# Side-chain changes in a minibinder against a RyR domain protein

The surface covered by the binder belonged to a RyR domain protein from Mycolicibacterium. It was built mainly from β-strands and loops, and mixed charged side chains with aliphatic and aromatic ones. All structures and binding outcomes described here were predicted by computation, not measured.

Target sequence (possibly one domain of the protein): MINGGWQSFQRTGTVLAVQRDRPWTWVTHSGLTLRGEAGDWEVRESEDDEPWSVREDIFRSSYEHLEGRRWRRRGVVLARPARDGEVIETLEGAATAHAGDWVVRGDAGECWPVRAPEFAKRYRPVDGAPPGDTGAP

Starting minibinder, 81 residues: MRRIDVTVRLRDRSGRRYPARVILYVRDGRLAAVEIEADFPYGDRPYRRFRARLDPPQLNTDDRLVRRILREAIRKAARLS

Modelled complex:
């Protein structure tokens, strides 16, 4: 298919994060018990969302502090509208996207699908003209 | 309790390989527990630190990534025995 349609988006999503000073465990929605190590960061989208953990050096390179426990993701991604039924290969295996979803591509070339409401919360177009922009009228 | 350390290397579509260290704990000839240590790129969660202890092991977990890691680790460990 045509390779066009990729646009740059700035990450604007924020998270709640705290560095833990002792090991801890939690149970995921899928029933898996995970463990964080002392010094890892516990990260979540909001108080009610399932957390994940991030190693300290990766956390420092991937997030910028805003205020209190609130942090913002750093960086720019590429994204395009998904096709209905499109299969995206991820580290977790195949993920199916639907019409209205977005396909997002990170710096390492990894792709993942994002539903439209979540995409709107987490990404904004990079400032500047859309493709084909000639500027002024 | 016997400990078997293996490394599983997952591939994404780009061909990049991501190591996961898996420690299998065997007691009385049975798998008693598993520990997984890895750092993966993971969508909006860059290099998710993944530290899991499964006690008892849940080979049919709904977590697709964990299931891939566990099945490959067990297969690899069986070749070492």

The starting design could not be placed on the target with confidence. Each trial made one mutation in the binder and compared the result with the parent sequence, the best design up to that point.

## 1. L65I

L65I, in the binder's first helix, left predicted affinity about the same. Isoleucine kept leucine's size and hydrophobicity while moving the branch closer to the backbone. Neither version had a reliable pose, and the parent sequence was retained.

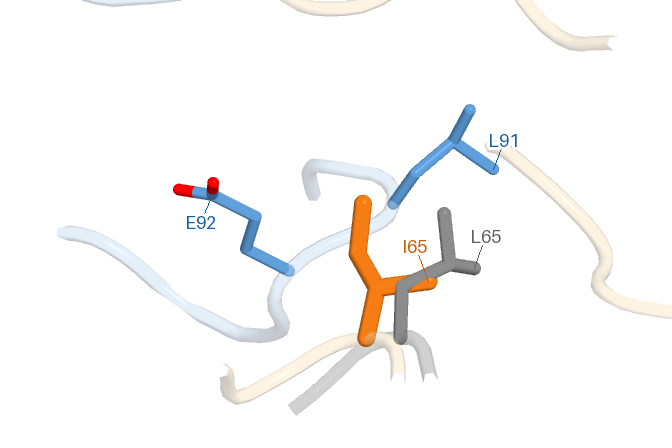
L65I near target Leu91 and Glu92, with the old side chain in gray, the new one in orange and target residues in blue. Each close-up shows one of several predicted models, with close polar atoms joined by dashes; the discussion ignores those that don't recur across predictions.

## 2. R48Y

R48Y, in the fourth strand, was computed to be roughly neutral. Exchanging a flexible positive side chain for an aromatic ring left the binder's placement unresolved, and the mutation was not kept.

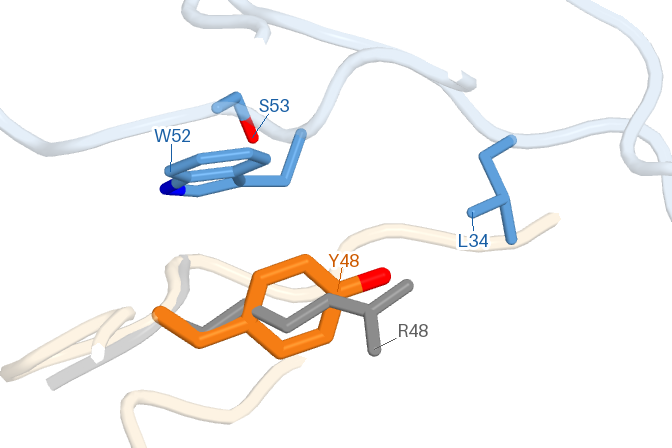
R48Y with target Leu34, Trp52 and Ser53.

## 3. L65H

With L65H, the modelled interaction got weaker. No dependable contacts were available to explain this. Since isoleucine had been tolerated, this helix position may have preferred a nonpolar side chain to histidine's polar ring.

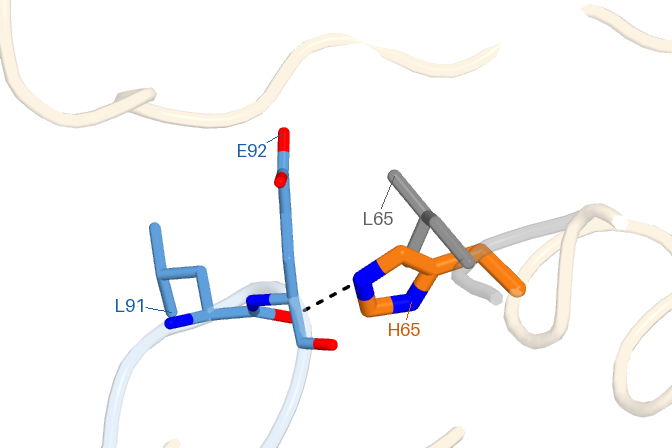
L65H beside target Leu91 and Glu92.

## 4. Y42N

The loop mutation Y42N made little difference to predicted affinity and was set aside. Asparagine replaced a large ring with a small amide, but with both designs lacking a settled pose, the comparison said little about the ring's value at an interface.

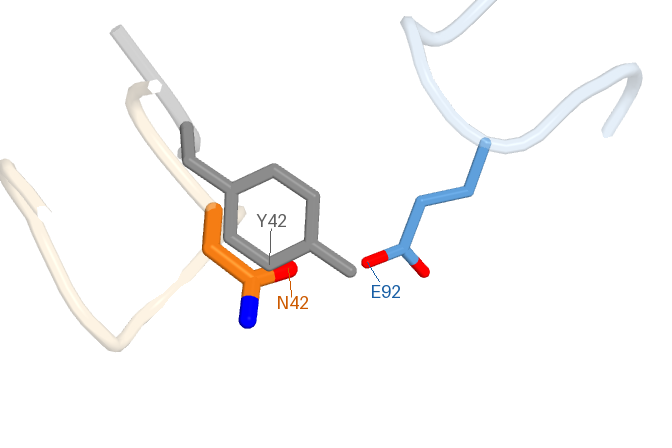
Y42N with target Glu92.

## 5. R49L

R49L, in the fourth strand, was computed to be unfavorable. Leucine removed a positive charge and the side chain's hydrogen-bond donors. Placement was uncertain before and after, so the decline could not be traced to a contact.

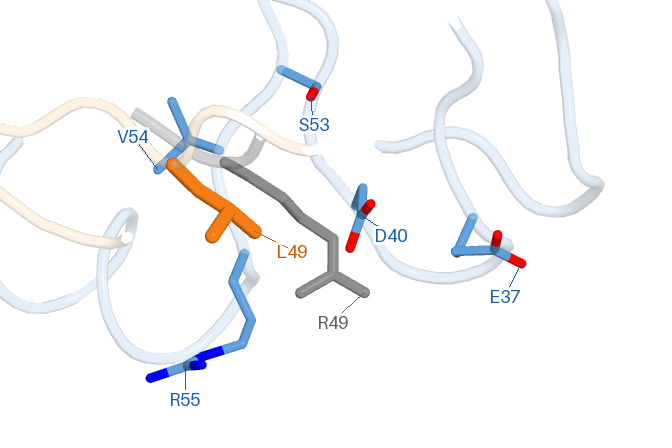
R49L among target Glu37, Asp40, Ser53, Val54 and Arg55.

## 6. R64A

After R64A, the modelled interaction was essentially unchanged. Alanine suits a helix, but trimming this first-helix arginine to a methyl group produced no trustworthy pose. The starting design remained the parent sequence.

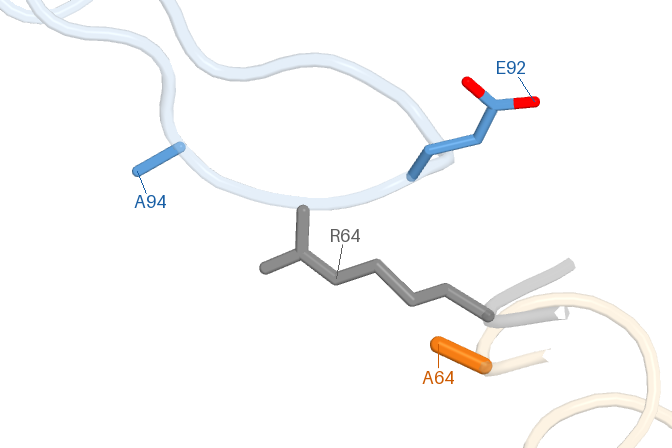
R64A near target Glu92 and Ala94.

## 7. P41Y

Predicted affinity rose with P41Y, in the third strand. The binder now had a credible pose, in which its Tyr41 just brushed target Glu110. So light a contact hardly explained the gain. Proline restricts the backbone and lacks an amide hydrogen, so its removal may have let the strand and adjoining loop adopt a more suitable shape. The P41Y design became the parent sequence.

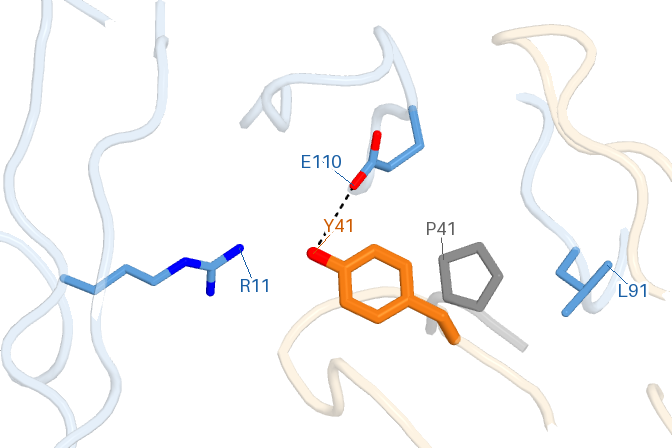
P41Y with target Arg11, Leu91 and Glu110.

## 8. D39E

D39E, also in the third strand, made the modelled interaction much weaker. Binder Asp39 had only grazed target Arg55, yet with glutamate the pose became uncertain. The charge was conserved, and that faint contact did not account for so large a loss. The shorter side chain may have mattered to the binder's local shape.

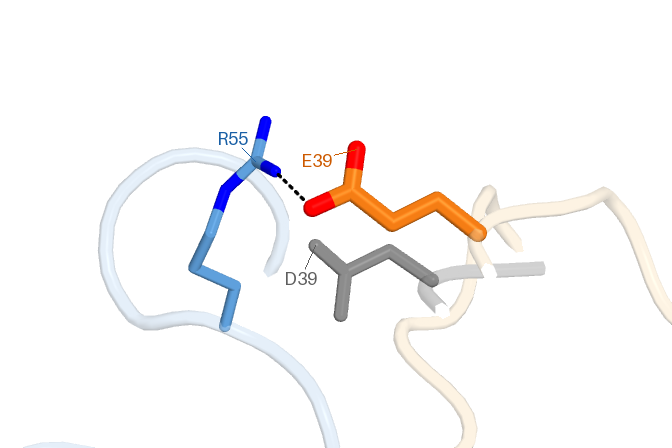
D39E beside target Arg55.

## 9. Y42V

Predicted affinity fell sharply with Y42V. In the parent sequence, the loop residue Tyr42 packed against target Leu91 and formed a hydrogen bond with target Glu92. The valine variant had no reliable placement, plausibly because valine offered neither the ring's reach nor its hydroxyl. Asparagine had been neutral here, but in a design with no defined interface to lose.

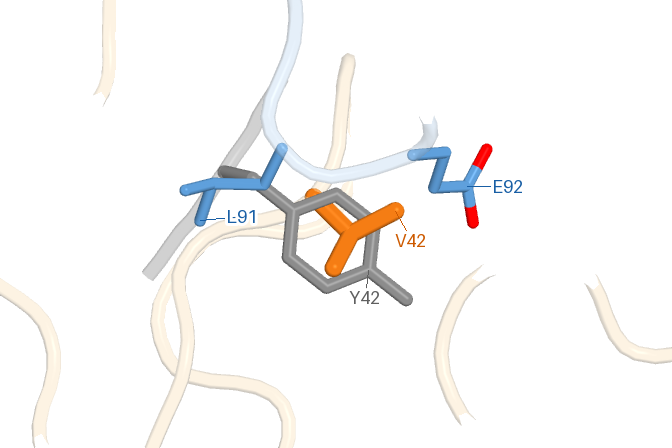
Y42V with target Leu91 and Glu92.

## 10. R16W

R16W, in the second strand, was inferior by the computed score. Binder Arg16 had rested against target Ala108, whereas the tryptophan variant could not be positioned confidently. A rigid, neutral ring was apparently a poor substitute for a long, flexible cation.

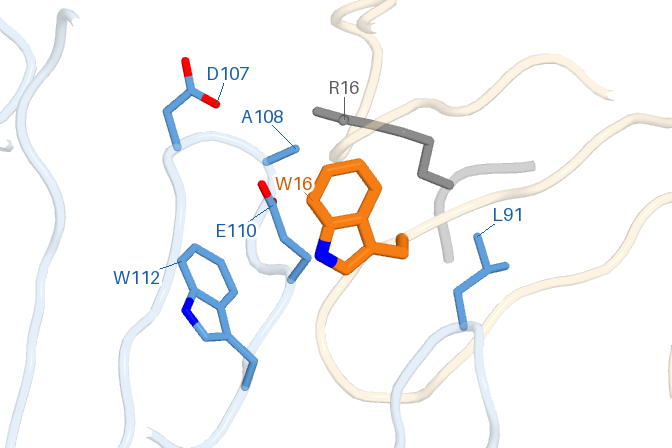
R16W, laid onto the earlier design's pose, with target Leu91, Asp107, Ala108, Glu110 and Trp112.

## 11. L65E

L65E was computed to be strongly unfavorable. From the first helix, binder Leu65 had packed against target Leu91, and glutamate left the complex without a dependable pose. Burying a carboxylate against a leucine costs hydration and returns little. Together with the tolerated isoleucine and the unfavorable histidine, this suggested that the position needed a nonpolar side chain.

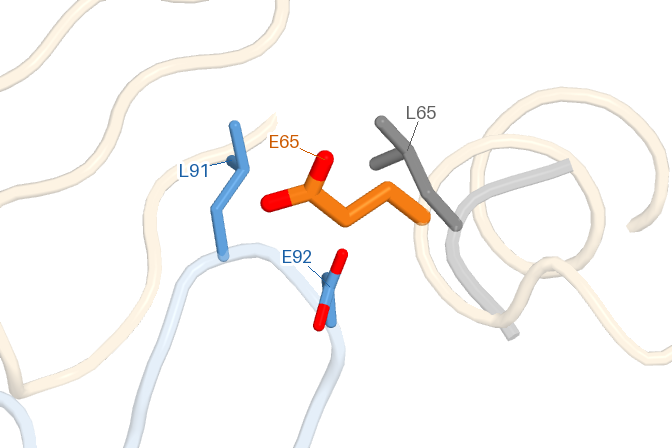
L65E, laid onto the earlier design's pose, beside target Leu91 and Glu92.

## 12. V66I

The modelled interaction weakened with V66I, one position along the same helix. Binder Val66 had nestled against target Leu32, but the isoleucine variant had no clear placement. Both side chains are hydrophobic and β-branched, so the extra carbon may simply have lacked room.

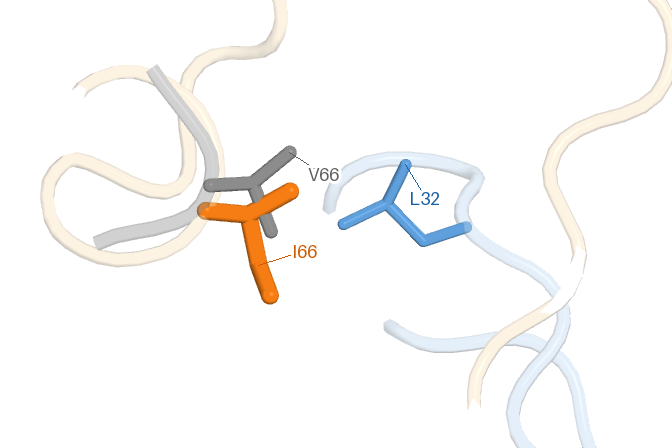
V66I with target Leu32.

## 13. R16Q

R16Q caused a large fall in predicted affinity. The pose in which binder Arg16 met target Ala108 was no longer well defined. Glutamine and tryptophan differ greatly in shape, yet both did worse than arginine and both lack its charge. This hinted that a positive group was useful near the acidic target residues around Ala108.

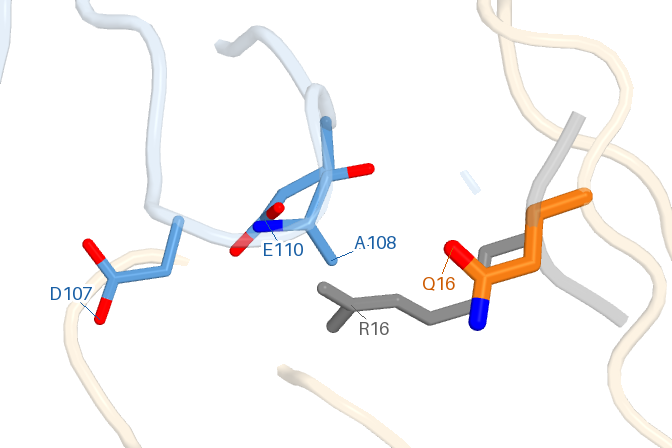
R16Q near target Asp107, Ala108 and Glu110.

## 14. R13G

The loop mutation R13G was computed to be highly favorable. Binder Arg13 had made only glancing contact with target Glu89, whereas Gly13 formed a main-chain hydrogen bond with that residue's backbone. Elsewhere, binder Asp12 came to pack against target Thr90, and binder Arg64 against target Gly93. Glycine's small size and conformational freedom probably let the loop approach more closely. R13G joined P41Y in the parent sequence.

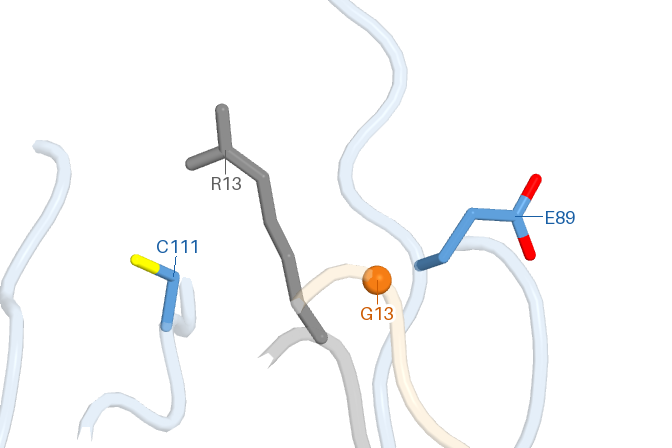
R13G with target Glu89 and Cys111.

## 15. L10F

Predicted affinity fell with L10F, in the first strand. Binder Leu10 had packed against target Leu91, but the larger phenylalanine made only marginal contact with it. Binder Phe50 and Ala52 also lost their packing against target Leu32.

There were compensations. Binder Asp44 gained a hydrogen bond to target Trp112, binder Asp63 met target Leu32, and binder Arg51 moved away from the like charge of target Arg35. The ring seemed to have shifted the interface at a net cost in hydrophobic packing, and Leu10 was retained.

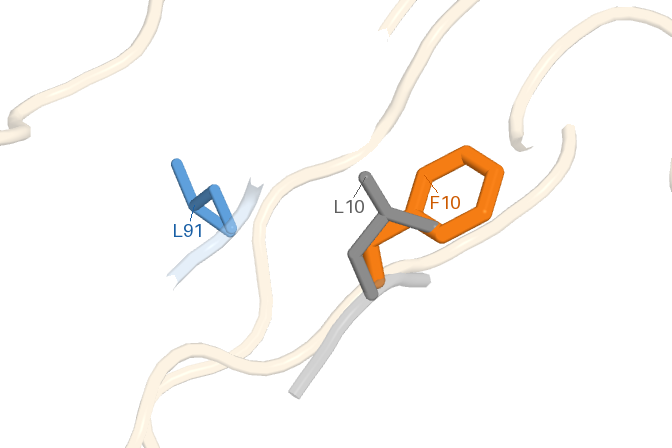
L10F beside target Leu91.

## 16. P46G

P46G, in the loop before the fourth strand, made the modelled interaction much stronger. Binder Pro46 had lightly touched target Arg11, Tyr63 and Arg73, while Gly46 only skimmed Arg73. New packing appeared elsewhere, between binder Arg49 and target Asp40 and between binder Arg64 and target Glu92. The benefit was therefore probably indirect, with a freer loop allowing other parts of the binder to settle. The mutation was kept.

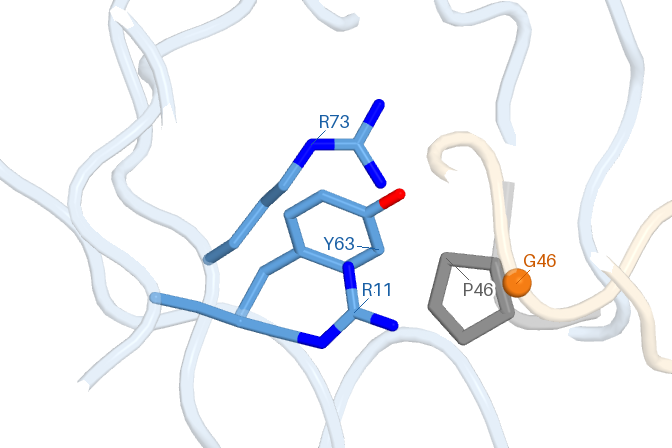
P46G with target Arg11, Tyr63 and Arg73.

## The resulting design

The best design combined P41Y, R13G and P46G. It was far superior to the start by the computed score, and its interface was predicted with confidence.

Final sequence: MRRIDVTVRLRDGSGRRYPARVILYVRDGRLAAVEIEADFYYGDRGYRRFRARLDPPQLNTDDRLVRRILREAIRKAARLS

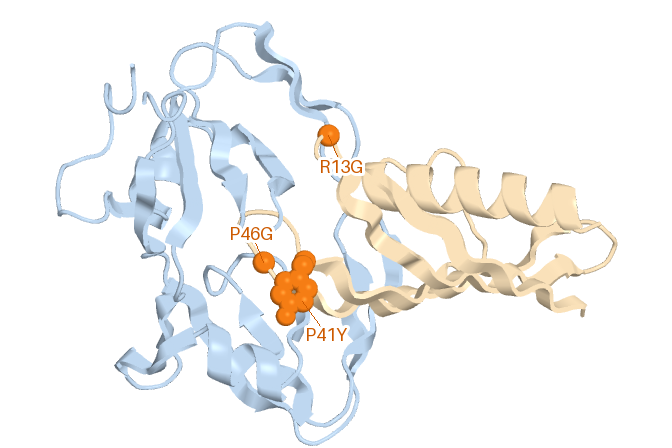
The whole final complex, with the target in pale blue, the binder in pale orange and the side chains that differ from the start as orange spheres.

## What the target wants from a binder

The predictions favored hydrophobic cover for two target leucines. Target Leu91 was surrounded by binder Leu10, Tyr18, Phe40, Tyr42 and Leu65, and target Leu32 by binder Phe50, Ala52, Leu54 and Val66. The preferred side chains were leucine at binder position 10, tyrosine at 42, an aliphatic residue at 65 and valine at 66. Binder Tyr42 also packed against target Thr90, Glu110 and Trp112, and formed a hydrogen bond to the backbone of target Cys111. Binder Tyr41 and Tyr47 covered target Ile58.

Main-chain hydrogen bonds aligned the binder's fourth strand with the target, pairing binder Arg49, Arg51 and Arg53 with target Ser53, Arg35 and Thr33, respectively. Salt bridges linked binder Arg16 to target Glu110, binder Arg49 to target Asp40, binder Arg51 to target Glu37, and binder Asp44 to target Arg122. Of these binder residues, only Arg16 and Arg49 were varied, and arginine was preferred at both.

The largest predicted gains came from glycine at binder loop positions 13 and 46, probably by letting the backbone fit more closely. The predictions disfavored proline at 41 or 46, polar or charged residues at 65, valine at 42, and loss of the positive charge at 16 or 49. They also disfavored extra size at 10, 39 and 66, even when the side chain's charge or hydrophobic character was preserved.